Scientist: The target is a VOC family protein from Nitrososphaerota: MPRISYLDFSAEDPERAVNFYNKVFGWQINKWEGPMEYWEIKTGEANELGIDGGLSKRDRIGQWITPFINVTSADQYTSKIEAGGGRIIQPKTAIPGIGYTLLFKDTESNTIGLFEENKNAK

The starting binder is an antibody Fv: VH: QVQLQESGPGLVKPSETLSLTCTVSGSSLSQYPWHWVRQPPGKGLEGLGVITYSDLAFYNSALMSRVTISKDNSKSQVSLKMSSLTAADTAVYYCARDRGDFGLDVWGQGTTVTVSS VL: DIQMTQSPSSLSASLGDRVTISCSASQGISNDLNWYQQKPDGTVKLLIYYASNLESGVPSRFSGSGSGTDYTLTISSLQPEDIATYYCQQSFTYPATFGGGTKLEIK

Predicted starting complex, target first:
């Protein structure tokens, strides 16, 4: 049941992107109060069809939009990804109090994320 | 600061097995892939293989029957074994950390291996 | 394994010259291409990652460009400390493979 549940946008100018999506689509975009510069995107109510997301400043040329797949355990998928021809490009990393993220390249060089929710992540 | 240091024998006889160790300080071994790369005298860099985040290893196809890469997280060591050595295996051997989309960012200073009778 | 072809194999240029080095892959590598500098003492240093991103601490006279199979490293104004051998390397698939190198000398 791993599904895409989150889209992470990158932007050259995050405030410009925030204003664009709020004005055009009415998305609620709020700066996250966490340890990194990040904006949370709500695209609708929890009971509506849709995908929420986030936004951060682009930190390299070629960074674009990263879909995240929810998993119950990132560790269960790392060896499957590599054995299947993917490459882990950012290892499992804790977001304290929220969970773990991991980035990989699929066989087509698309950047895809895994997210494992875990309130005890340190 | 991350430091990588290769160590092993400087001189090895033909047909023997080379064993090299890369000792890593200042970095978690389990958080990155680790590469072995060699350079024969007067020639270019040749990748030998990588041990990945999930402990899978991928090898240069021309050498894969003779090369094994492993790691020991408790000792912070990445190891290279190469069997059936010939004079063509004379080279400087490097280890390097793989930073994913950000290149091989830290290299050891290299260790010279000479294969000679 | 992906074959990387680098040209020229050696290059002699004057201080202040603009220098270009070419790297070609046997298949598309989606900008998963890095450039390294190896000094005469054997020390290897990352210059450019993901085709065009400058590594921290590398002088801005270095730049990378390209896409698909064809990539270029440029030094806009050659300096004495740029005497080195330069290598491209693909990260698209394991194992990592390198170009043959370009030895850069100052005339």
């Amino acid at each position: 049941m791993p599904r895409i549940s989150y889209l992470d946008f990158s932007a050259e100018d995050p405030e410009r992107a925030v204003n664009f999506y709020n004005k055009v689509f009415g998305w609620q975009i709020n700066k996250w109060e966490g340890p990194m510069e990040y904006w949370e995107i709500k695209t609708g109510e929890a009971n509506e069809l849709g995908i929420d997301g986030g936004l951060s400043k682009r930190d390299r040329i070629g960074q674009w939009i990263t879909p995240f797949i929810n998993v119950t355990s990132a560790d269960q998928y790392t060896s499957k990804i590599e054995a299947g021809g993917g490459r882990i490009i950012q290892p499992k990393t804790a977001i304290p109090g929220i969970g773990y993220t991991l980035l990989f390249k699929d066989t087509e060089s698309n950047t895809i994320g895994l997210f494992e929710e875990n309130k005890n992540a340190k | 600061q991350v430091q990588l240091q290769e160590s092993g024998p400087g001189l090895v006889k033909p047909s023997e097995t080379l064993s090299l160790t890369c000792t890593v300080s200042g970095s978690s071994l389990s958080q990155y892939p680790w590469h072995w790369v060699r350079q024969p005298p007067g020639k270019g860099l040749e990748g030998l293989g990588v041990i990945t985040y999930s402990d899978l290893a991928f090898y240069n196809s021309a050498l894969m029957s003779r090369v094994t890469i492993s790691k020991d997280n408790s000792k912070s060591q990445v190891s290279l074994k190469m069997s059936s050595l010939t004079a063509a295996d004379t080279a400087v051997y490097y280890c390097a950390r793989d930073r994913g989309d950000f290149g091989l960012d830290v290299w050891g200073q290299g260790t010279t291996v000479t294969v000679s009778s | 394994d992906i074959q990387m072809t680098q040209s020229p194999s050696s290059l002699s240029a004057s201080l202040g010259d603009r220098v270009t080095i070419s790297c070609s892959a046997s298949q598309g590598i989606s900008n998963d291409l890095n450039w390294y500098q190896q000094k005469p003492d054997g020390t290897v240093k990352l210059l450019i990652y993901y085709a065009s991103n400058l590594e921290s601490g590398v002088p801005s006279r270095f730049s990378g460009s390209g896409s698909g199979t064809d990539y270029t490293l440029t030094i806009s104004s050659l300096q004495p400390e740029d005497i080195a051998t330069y290598y491209c390397q693909q990260s698209f698939t394991y194992p990592a493979t390198f170009g043959g190198g370009t030895k850069l000398e100052i005339k």

Where does it sit?

Colleague: Heavy CDR-H2 lies against the target's helix at Thr78, Ser79, Glu82 and Ala83. CDR-H3 and the light chain face the target's Arg60, Arg87 and Lys105, with Ile88, Ile89 and Pro91 nearby. All structures and binding changes here are computed, not measured. Numbering runs sequentially along each chain; residues called heavy or light are the antibody's, and the rest are the target's. Each variant is compared with the parent, the best design so far.

Scientist: Heavy Leu56 rests on Glu82 and Ala83, while light Phe92 lies against Ser109 and hydrogen-bonds to Arg87 through its backbone. What about heavy Leu56 to Arg with light Phe92 to Trp?

Colleague: That is expected to hurt badly. No reliable bound arrangement emerges, so there are no new contacts to explain it. Either larger side chain might fit poorly.

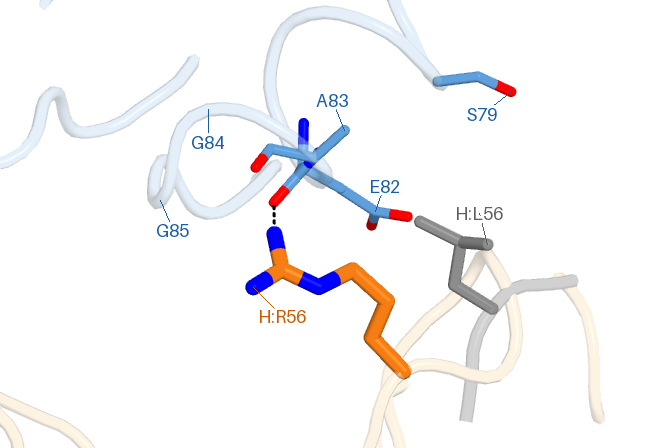
Heavy Leu56 to Arg near Glu82 and Ala83, with the old side chain gray, the new one orange and target residues blue. The close-ups each come from a single predicted structure, whose polar contacts are dashed; the description keeps to bonds found in a majority of the models.

Scientist: In CDR-H3, heavy Phe102 leans on Arg60. What does heavy Phe102 to Glu do?

Colleague: It is predicted to boost binding greatly, and this variant becomes the parent. The glutamate forms a salt bridge with Arg60, and light Tyr50 gains a hydrogen bond to Lys105. An opposite charge probably suits that arginine better than a ring does.

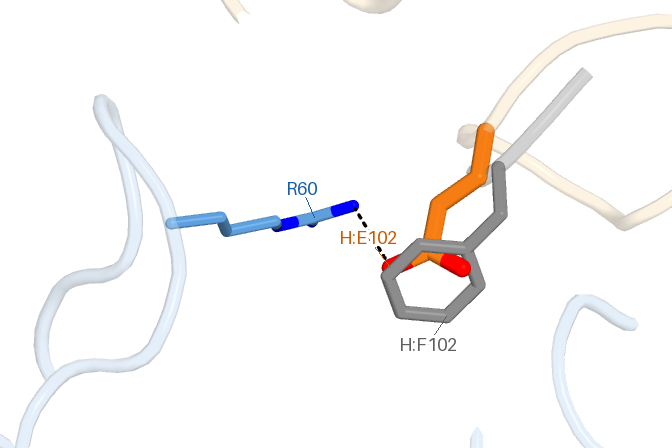
Heavy Phe102 to Glu beside Arg60.

Scientist: Heavy Tyr53 touches Ile88 and Pro91, and light Tyr94 touches Arg87. Suppose we combine heavy Tyr53 to Glu and light Tyr94 to Leu?

Colleague: The variant is expected to be a much weaker binder, and its placement is uncertain. A charge beside nonpolar Ile88 could be costly, as could losing the ring against Arg87.

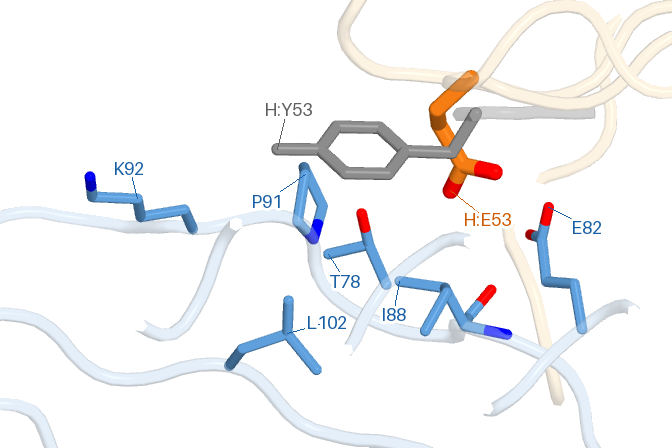
Heavy Tyr53 to Glu, overlaid on the parent's pose, near Glu82, Ile88 and Pro91.

Scientist: Heavy Asp101 forms salt bridges with Arg60 and Lys105 and sits against Ile89. How about heavy Asp101 to Tyr?

Colleague: That is predicted to be strongly deleterious, and no dependable complex is found. Tyrosine removes the negative charge between two positive residues, which likely matters, and it may also crowd them.

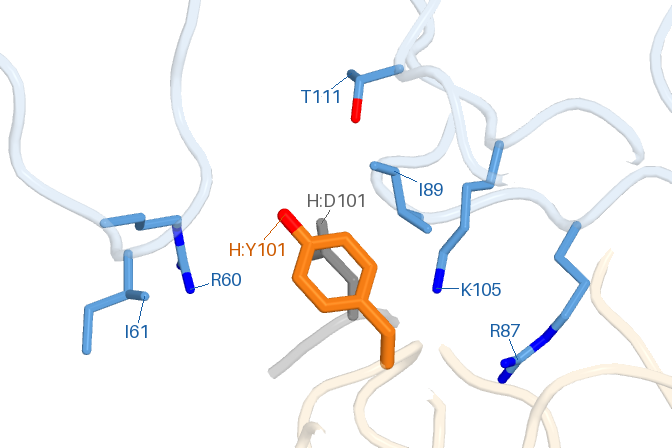
Heavy Asp101 to Tyr among Arg60, Ile89 and Lys105.

Scientist: Heavy Ser54 hydrogen-bonds to Glu82 and touches Thr78 and Ser79. Light Asp32, in CDR-L1, pairs with Arg87 and hydrogen-bonds to Ser109. What of heavy Ser54 to Leu plus light Asp32 to Phe?

Colleague: Together they are predicted to diminish binding sharply, leaving no trustworthy structure. Both swap a small polar group for a larger greasy one that cannot make those side-chain bonds, so either could be responsible.

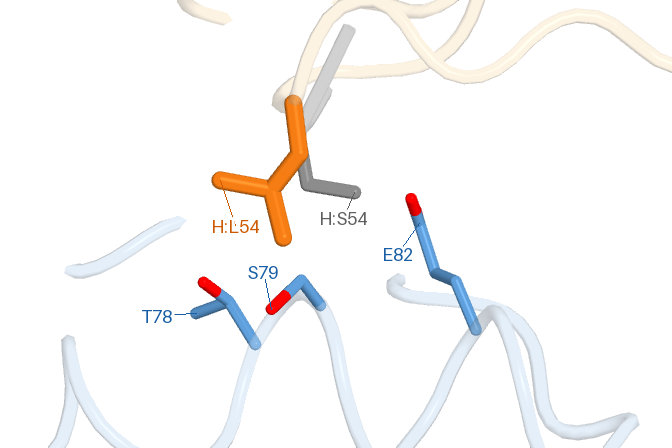
Heavy Ser54 to Leu, overlaid on the parent's pose, beside Thr78, Ser79 and Glu82.

Scientist: Heavy Gln31, in CDR-H1, rests on Pro91, and light Tyr50, in CDR-L2, bonds to Lys105. What happens with heavy Gln31 to Arg and light Tyr50 to Trp?

Colleague: The pair is expected to help, and both carry forward. The arginine keeps Pro91 and adds hydrogen bonds to Thr93 and the Lys92 backbone. The tryptophan gives up the Lys105 bond and lies against Arg60 and Gly62. Longer reach and a broader ring may each contribute.

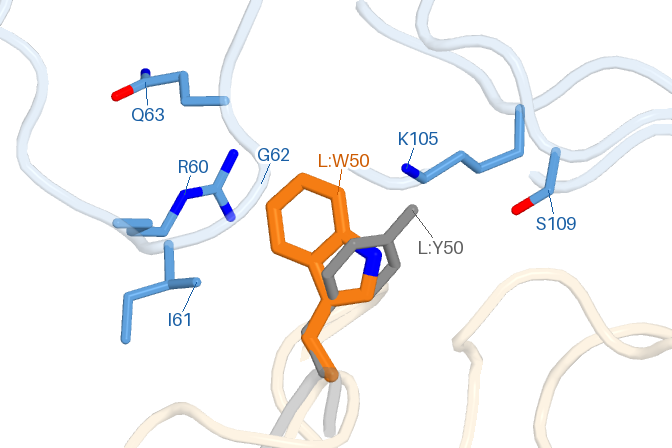
Light Tyr50 to Trp near Arg60, Gly62 and Lys105.

Scientist: In this parent, heavy Tyr53 also hydrogen-bonds to the Ile88 backbone, and light Thr93 only grazes Arg87. What about heavy Tyr53 to Val with light Thr93 to Asn?

Colleague: This is expected to be a stronger binder, and it becomes the parent. Valine loses that bond and Pro91 but still touches Ile88, and its backbone bonds to Glu82. Heavy Ser54 picks up contact with Thr78, while the asparagine remains peripheral. The smaller residue may let CDR-H2 settle against the helix, though neither replacement is tested alone.

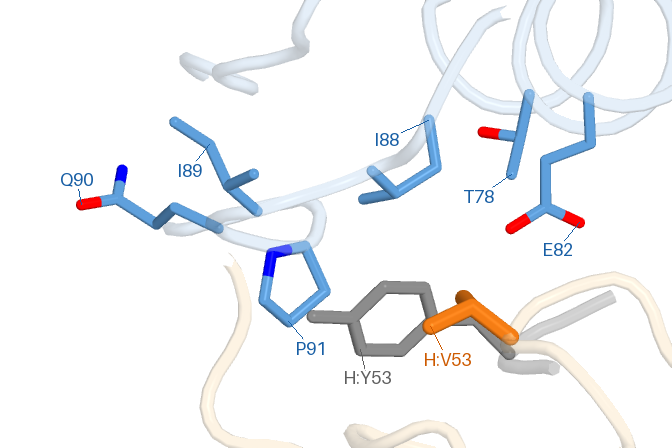
Heavy Tyr53 to Val near Thr78, Glu82 and Ile88.

Scientist: Take heavy Leu56 to Asn, where the leucine covers Glu82 and Ala83, and light Phe92 to Gln, where the ring meets Ser109. How do they fare?

Colleague: They are predicted to diminish binding. The asparagine hydrogen-bonds to Glu82, and the glutamine to Ser109 and the Thr107 backbone. But the nonpolar packing goes, as do the backbone bonds from heavy Val53 and heavy Ser54 to Glu82. New bonds that merely replace ones to water may not repay those losses.

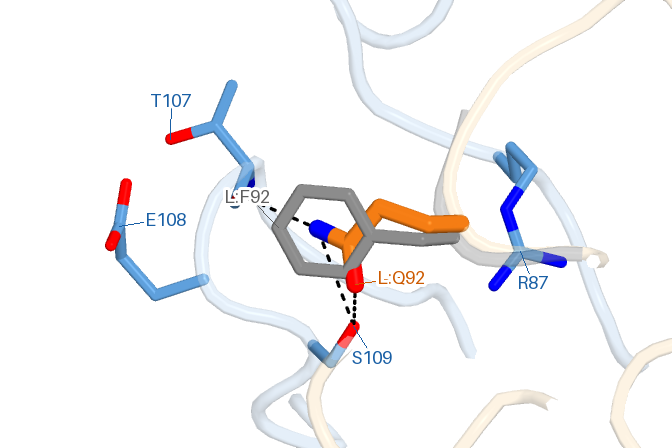
Light Phe92 to Gln near Arg87, Thr107 and Ser109.

Scientist: And heavy Leu56 to Met at the helix, with heavy Asp101 to Phe between Arg60 and Lys105?

Colleague: That is expected to hurt severely, and the antibody has no convincing placement. Since tyrosine alone at heavy 101 behaves similarly, the lost aspartate is the likelier cause. The methionine's effect stays unknown.

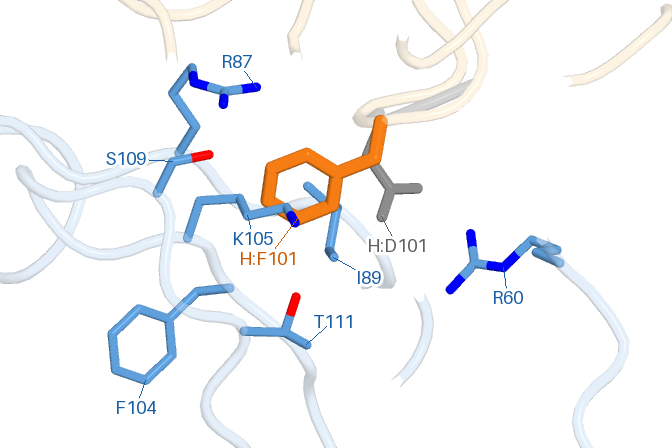
Heavy Asp101 to Phe, overlaid on the parent's pose, among Arg60, Ile89 and Lys105.

Scientist: Heavy Arg31 reaches Pro91, Lys92 and Thr93, and light Phe92 still meets Ser109. What follows from heavy Arg31 to Gln with light Phe92 to Ser?

Colleague: A weaker binder is expected. Glutamine keeps only Pro91, and serine keeps only the backbone bond to Arg87. Heavy Val53 gains contact with Thr78 and light Ser52 with Ile61, but these apparently don't offset the lost hydrogen bonds and ring packing.

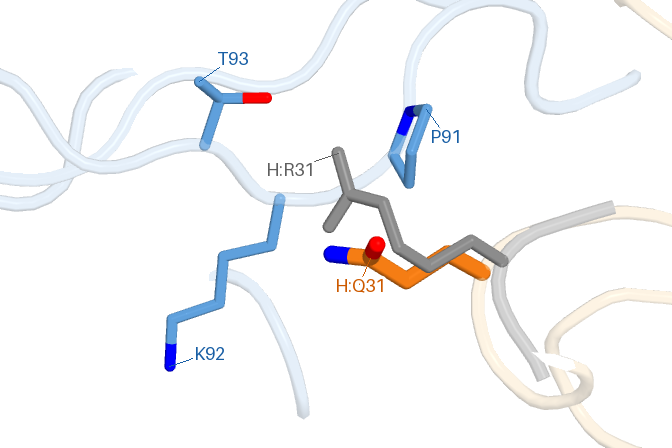
Heavy Arg31 to Gln beside Pro91, Lys92 and Thr93.

Scientist: What if heavy Asp101 to Ala, at the salt bridges, accompanies light Tyr94 to Val, against Arg87?

Colleague: The combination is predicted to be highly deleterious. Alanine just brushes Arg87, Ile89 and Lys105, and valine makes no lasting contact. Light Trp50 now touches Lys105, but both shortened side chains seem to leave their partners poorly served.

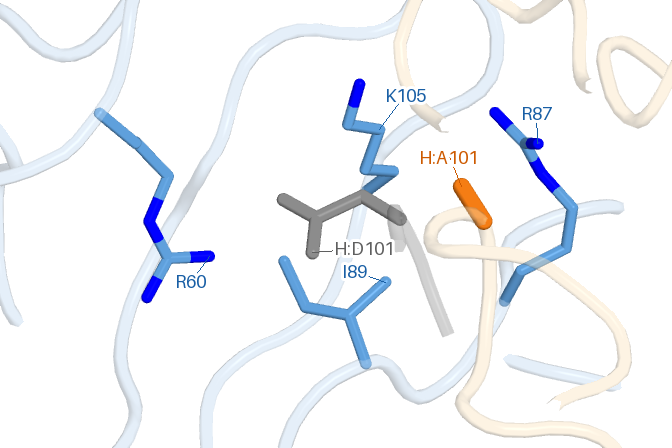
Heavy Asp101 to Ala among Arg60, Arg87, Ile89 and Lys105.

Scientist: And heavy Asp101 to Ser alone, putting a hydroxyl by Arg60 and Lys105?

Colleague: It is predicted to diminish binding greatly. Serine hydrogen-bonds to Arg87 and light Trp50 touches Lys105, but the salt bridges vanish and heavy Arg31 loses Thr93. Serine is small, so bulk alone seems not to explain this position's sensitivity.

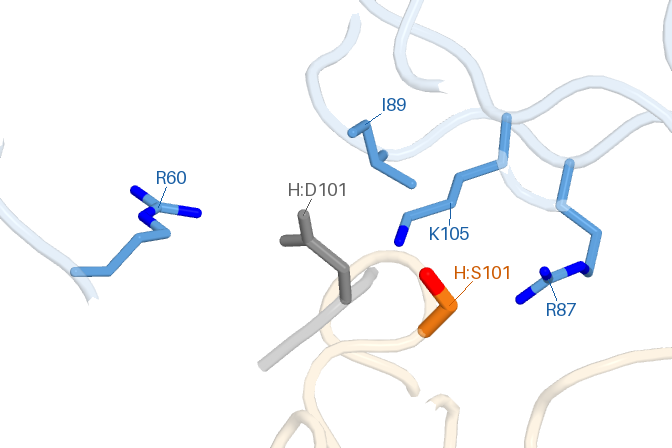
Heavy Asp101 to Ser near Arg60, Arg87 and Lys105.

Scientist: Heavy Val53 contacts Glu82 and Ile88, and light Tyr94 rests on Arg87. How about heavy Val53 to Phe with light Tyr94 to Gln?

Colleague: That is expected to be a far weaker binder. Phenylalanine keeps the backbone bond and packs against Glu82, Ile88 and Pro91, and glutamine still touches Arg87. That arginine trades its bond with the light Phe92 backbone for one with heavy Gly100. The contacts don't readily explain so large a drop.

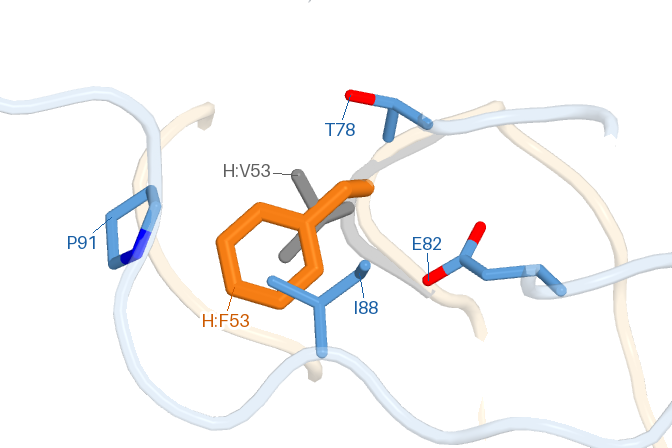
Heavy Val53 to Phe near Glu82, Ile88 and Pro91.

Scientist: Heavy Asp101 to Glu keeps the charge facing Arg60 and Lys105. What is the prediction?

Colleague: It is expected to hurt a great deal. The salt bridges and Ile89 contact survive, but light Asp32 loses its bond to Ser109 and light Trp50 leaves Arg60. The extra methylene may displace the neighboring loops, suggesting that length matters as well as charge.

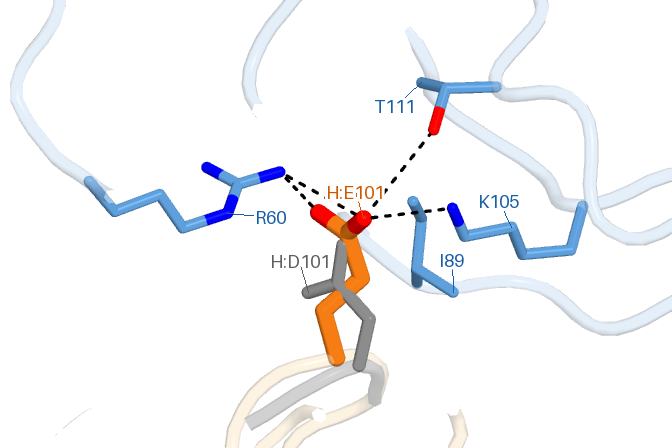
Heavy Asp101 to Glu among Arg60, Ile89 and Lys105.

Scientist: Light Asp32 and light Phe92 both engage Arg87 and Ser109. What about light Asp32 to Glu with light Phe92 to Ile?

Colleague: They are predicted to be deleterious. Glutamate preserves the salt bridge and hydrogen bond and adds packing against Ser109. Isoleucine keeps the backbone bond but loses Ser109. The missing ring or the longer acid could account for it.

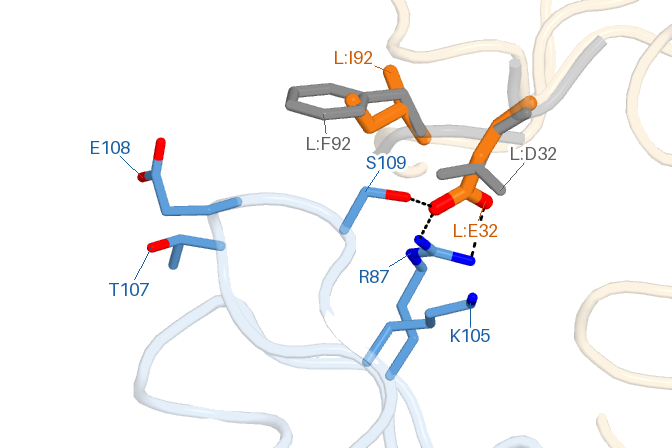
Light Asp32 to Glu and light Phe92 to Ile near Arg87 and Ser109.

Scientist: Heavy Gly100 only skims Arg87, Ile88 and Ile89. What does heavy Gly100 to Leu do?

Colleague: It is predicted to diminish binding substantially. Leucine reaches Ile89 and Pro91, and light Asp32 gains a salt bridge with Lys105. However, heavy Asp101 loses its Arg60 bridge and its packing on Lys105, and heavy Arg31 loses Thr93. The added side chain probably shifts CDR-H3 out of position.

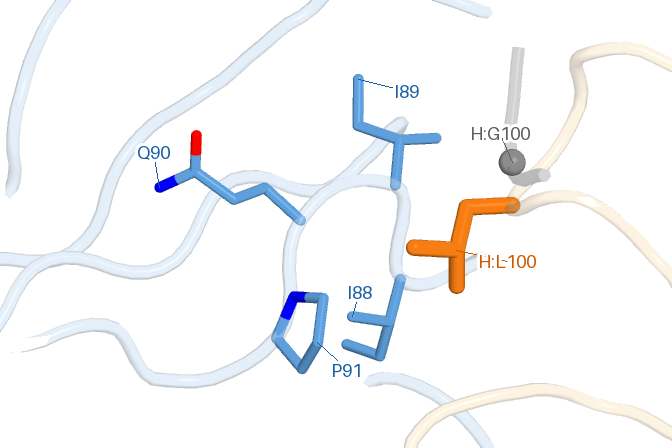
Heavy Gly100 to Leu beside Ile88, Ile89 and Pro91.

Scientist: Heavy Thr52 hydrogen-bonds to Glu82, and light Trp50 covers Arg60 and Gly62. And heavy Thr52 to Ile with light Trp50 to Ala?

Colleague: A much weaker binder is expected. Isoleucine touches Glu82 but has no hydroxyl to bond with it, and alanine makes no stable contact. Heavy Leu56 also slips off Glu82, and heavy Arg31 off Thr93. Loosening either end of the interface could be the cause.

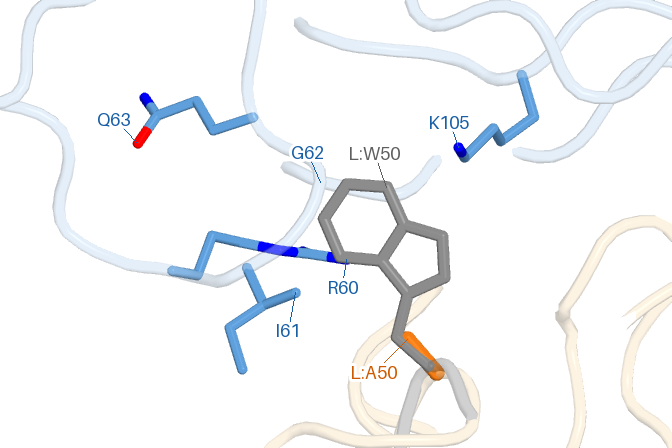
Light Trp50 to Ala near Arg60, Ile61 and Gly62.

Scientist: Which design comes out best overall?

Colleague: The current parent, which is expected to be a much stronger binder than the start and has a confidently predicted interface. It carries heavy Gln31 to Arg, heavy Tyr53 to Val, heavy Phe102 to Glu, light Tyr50 to Trp and light Thr93 to Asn.

Its sequence is: VH: QVQLQESGPGLVKPSETLSLTCTVSGSSLSRYPWHWVRQPPGKGLEGLGVITVSDLAFYNSALMSRVTISKDNSKSQVSLKMSSLTAADTAVYYCARDRGDEGLDVWGQGTTVTVSS VL: DIQMTQSPSSLSASLGDRVTISCSASQGISNDLNWYQQKPDGTVKLLIYWASNLESGVPSRFSGSGSGTDYTLTISSLQPEDIATYYCQQSFNYPATFGGGTKLEIK

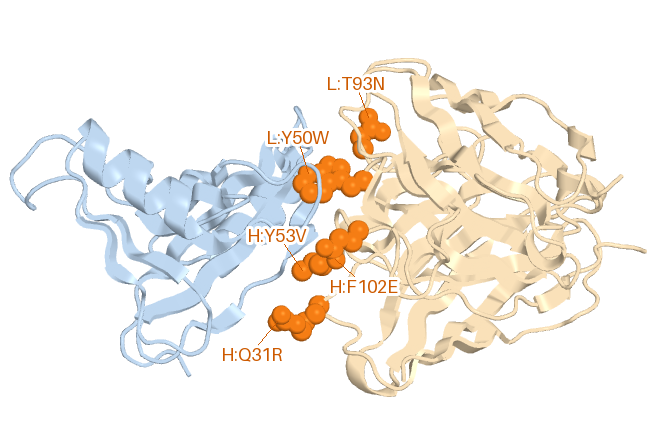
The whole final complex, with the target pale blue, the binder pale orange and side chains that differ from the start as orange spheres.

Scientist: So what does this target want from a binder?

Colleague: The predictions favor well-placed acids facing Arg60 and Lys105: aspartate specifically at heavy 101 and glutamate at heavy 102, with glycine beside them at heavy 100. Single replacements support all three.

The remaining evidence comes from paired replacements and is less certain. At the Glu82 helix, the predictions favor hydroxyls at heavy 52 and 54, compact valine at heavy 53 and leucine at heavy 56. Around Arg87 and Ser109, they favor light Asp32, light Phe92 and light Tyr94. Heavy Arg31 reaching toward Thr93 and light Trp50 against Arg60 appear to extend the interface usefully.

They argue against neutralizing or lengthening heavy Asp101, adding bulk at heavy 100, and trading nonpolar packing for extra hydrogen bonds. A new contact seems worth little if it disturbs the existing ones.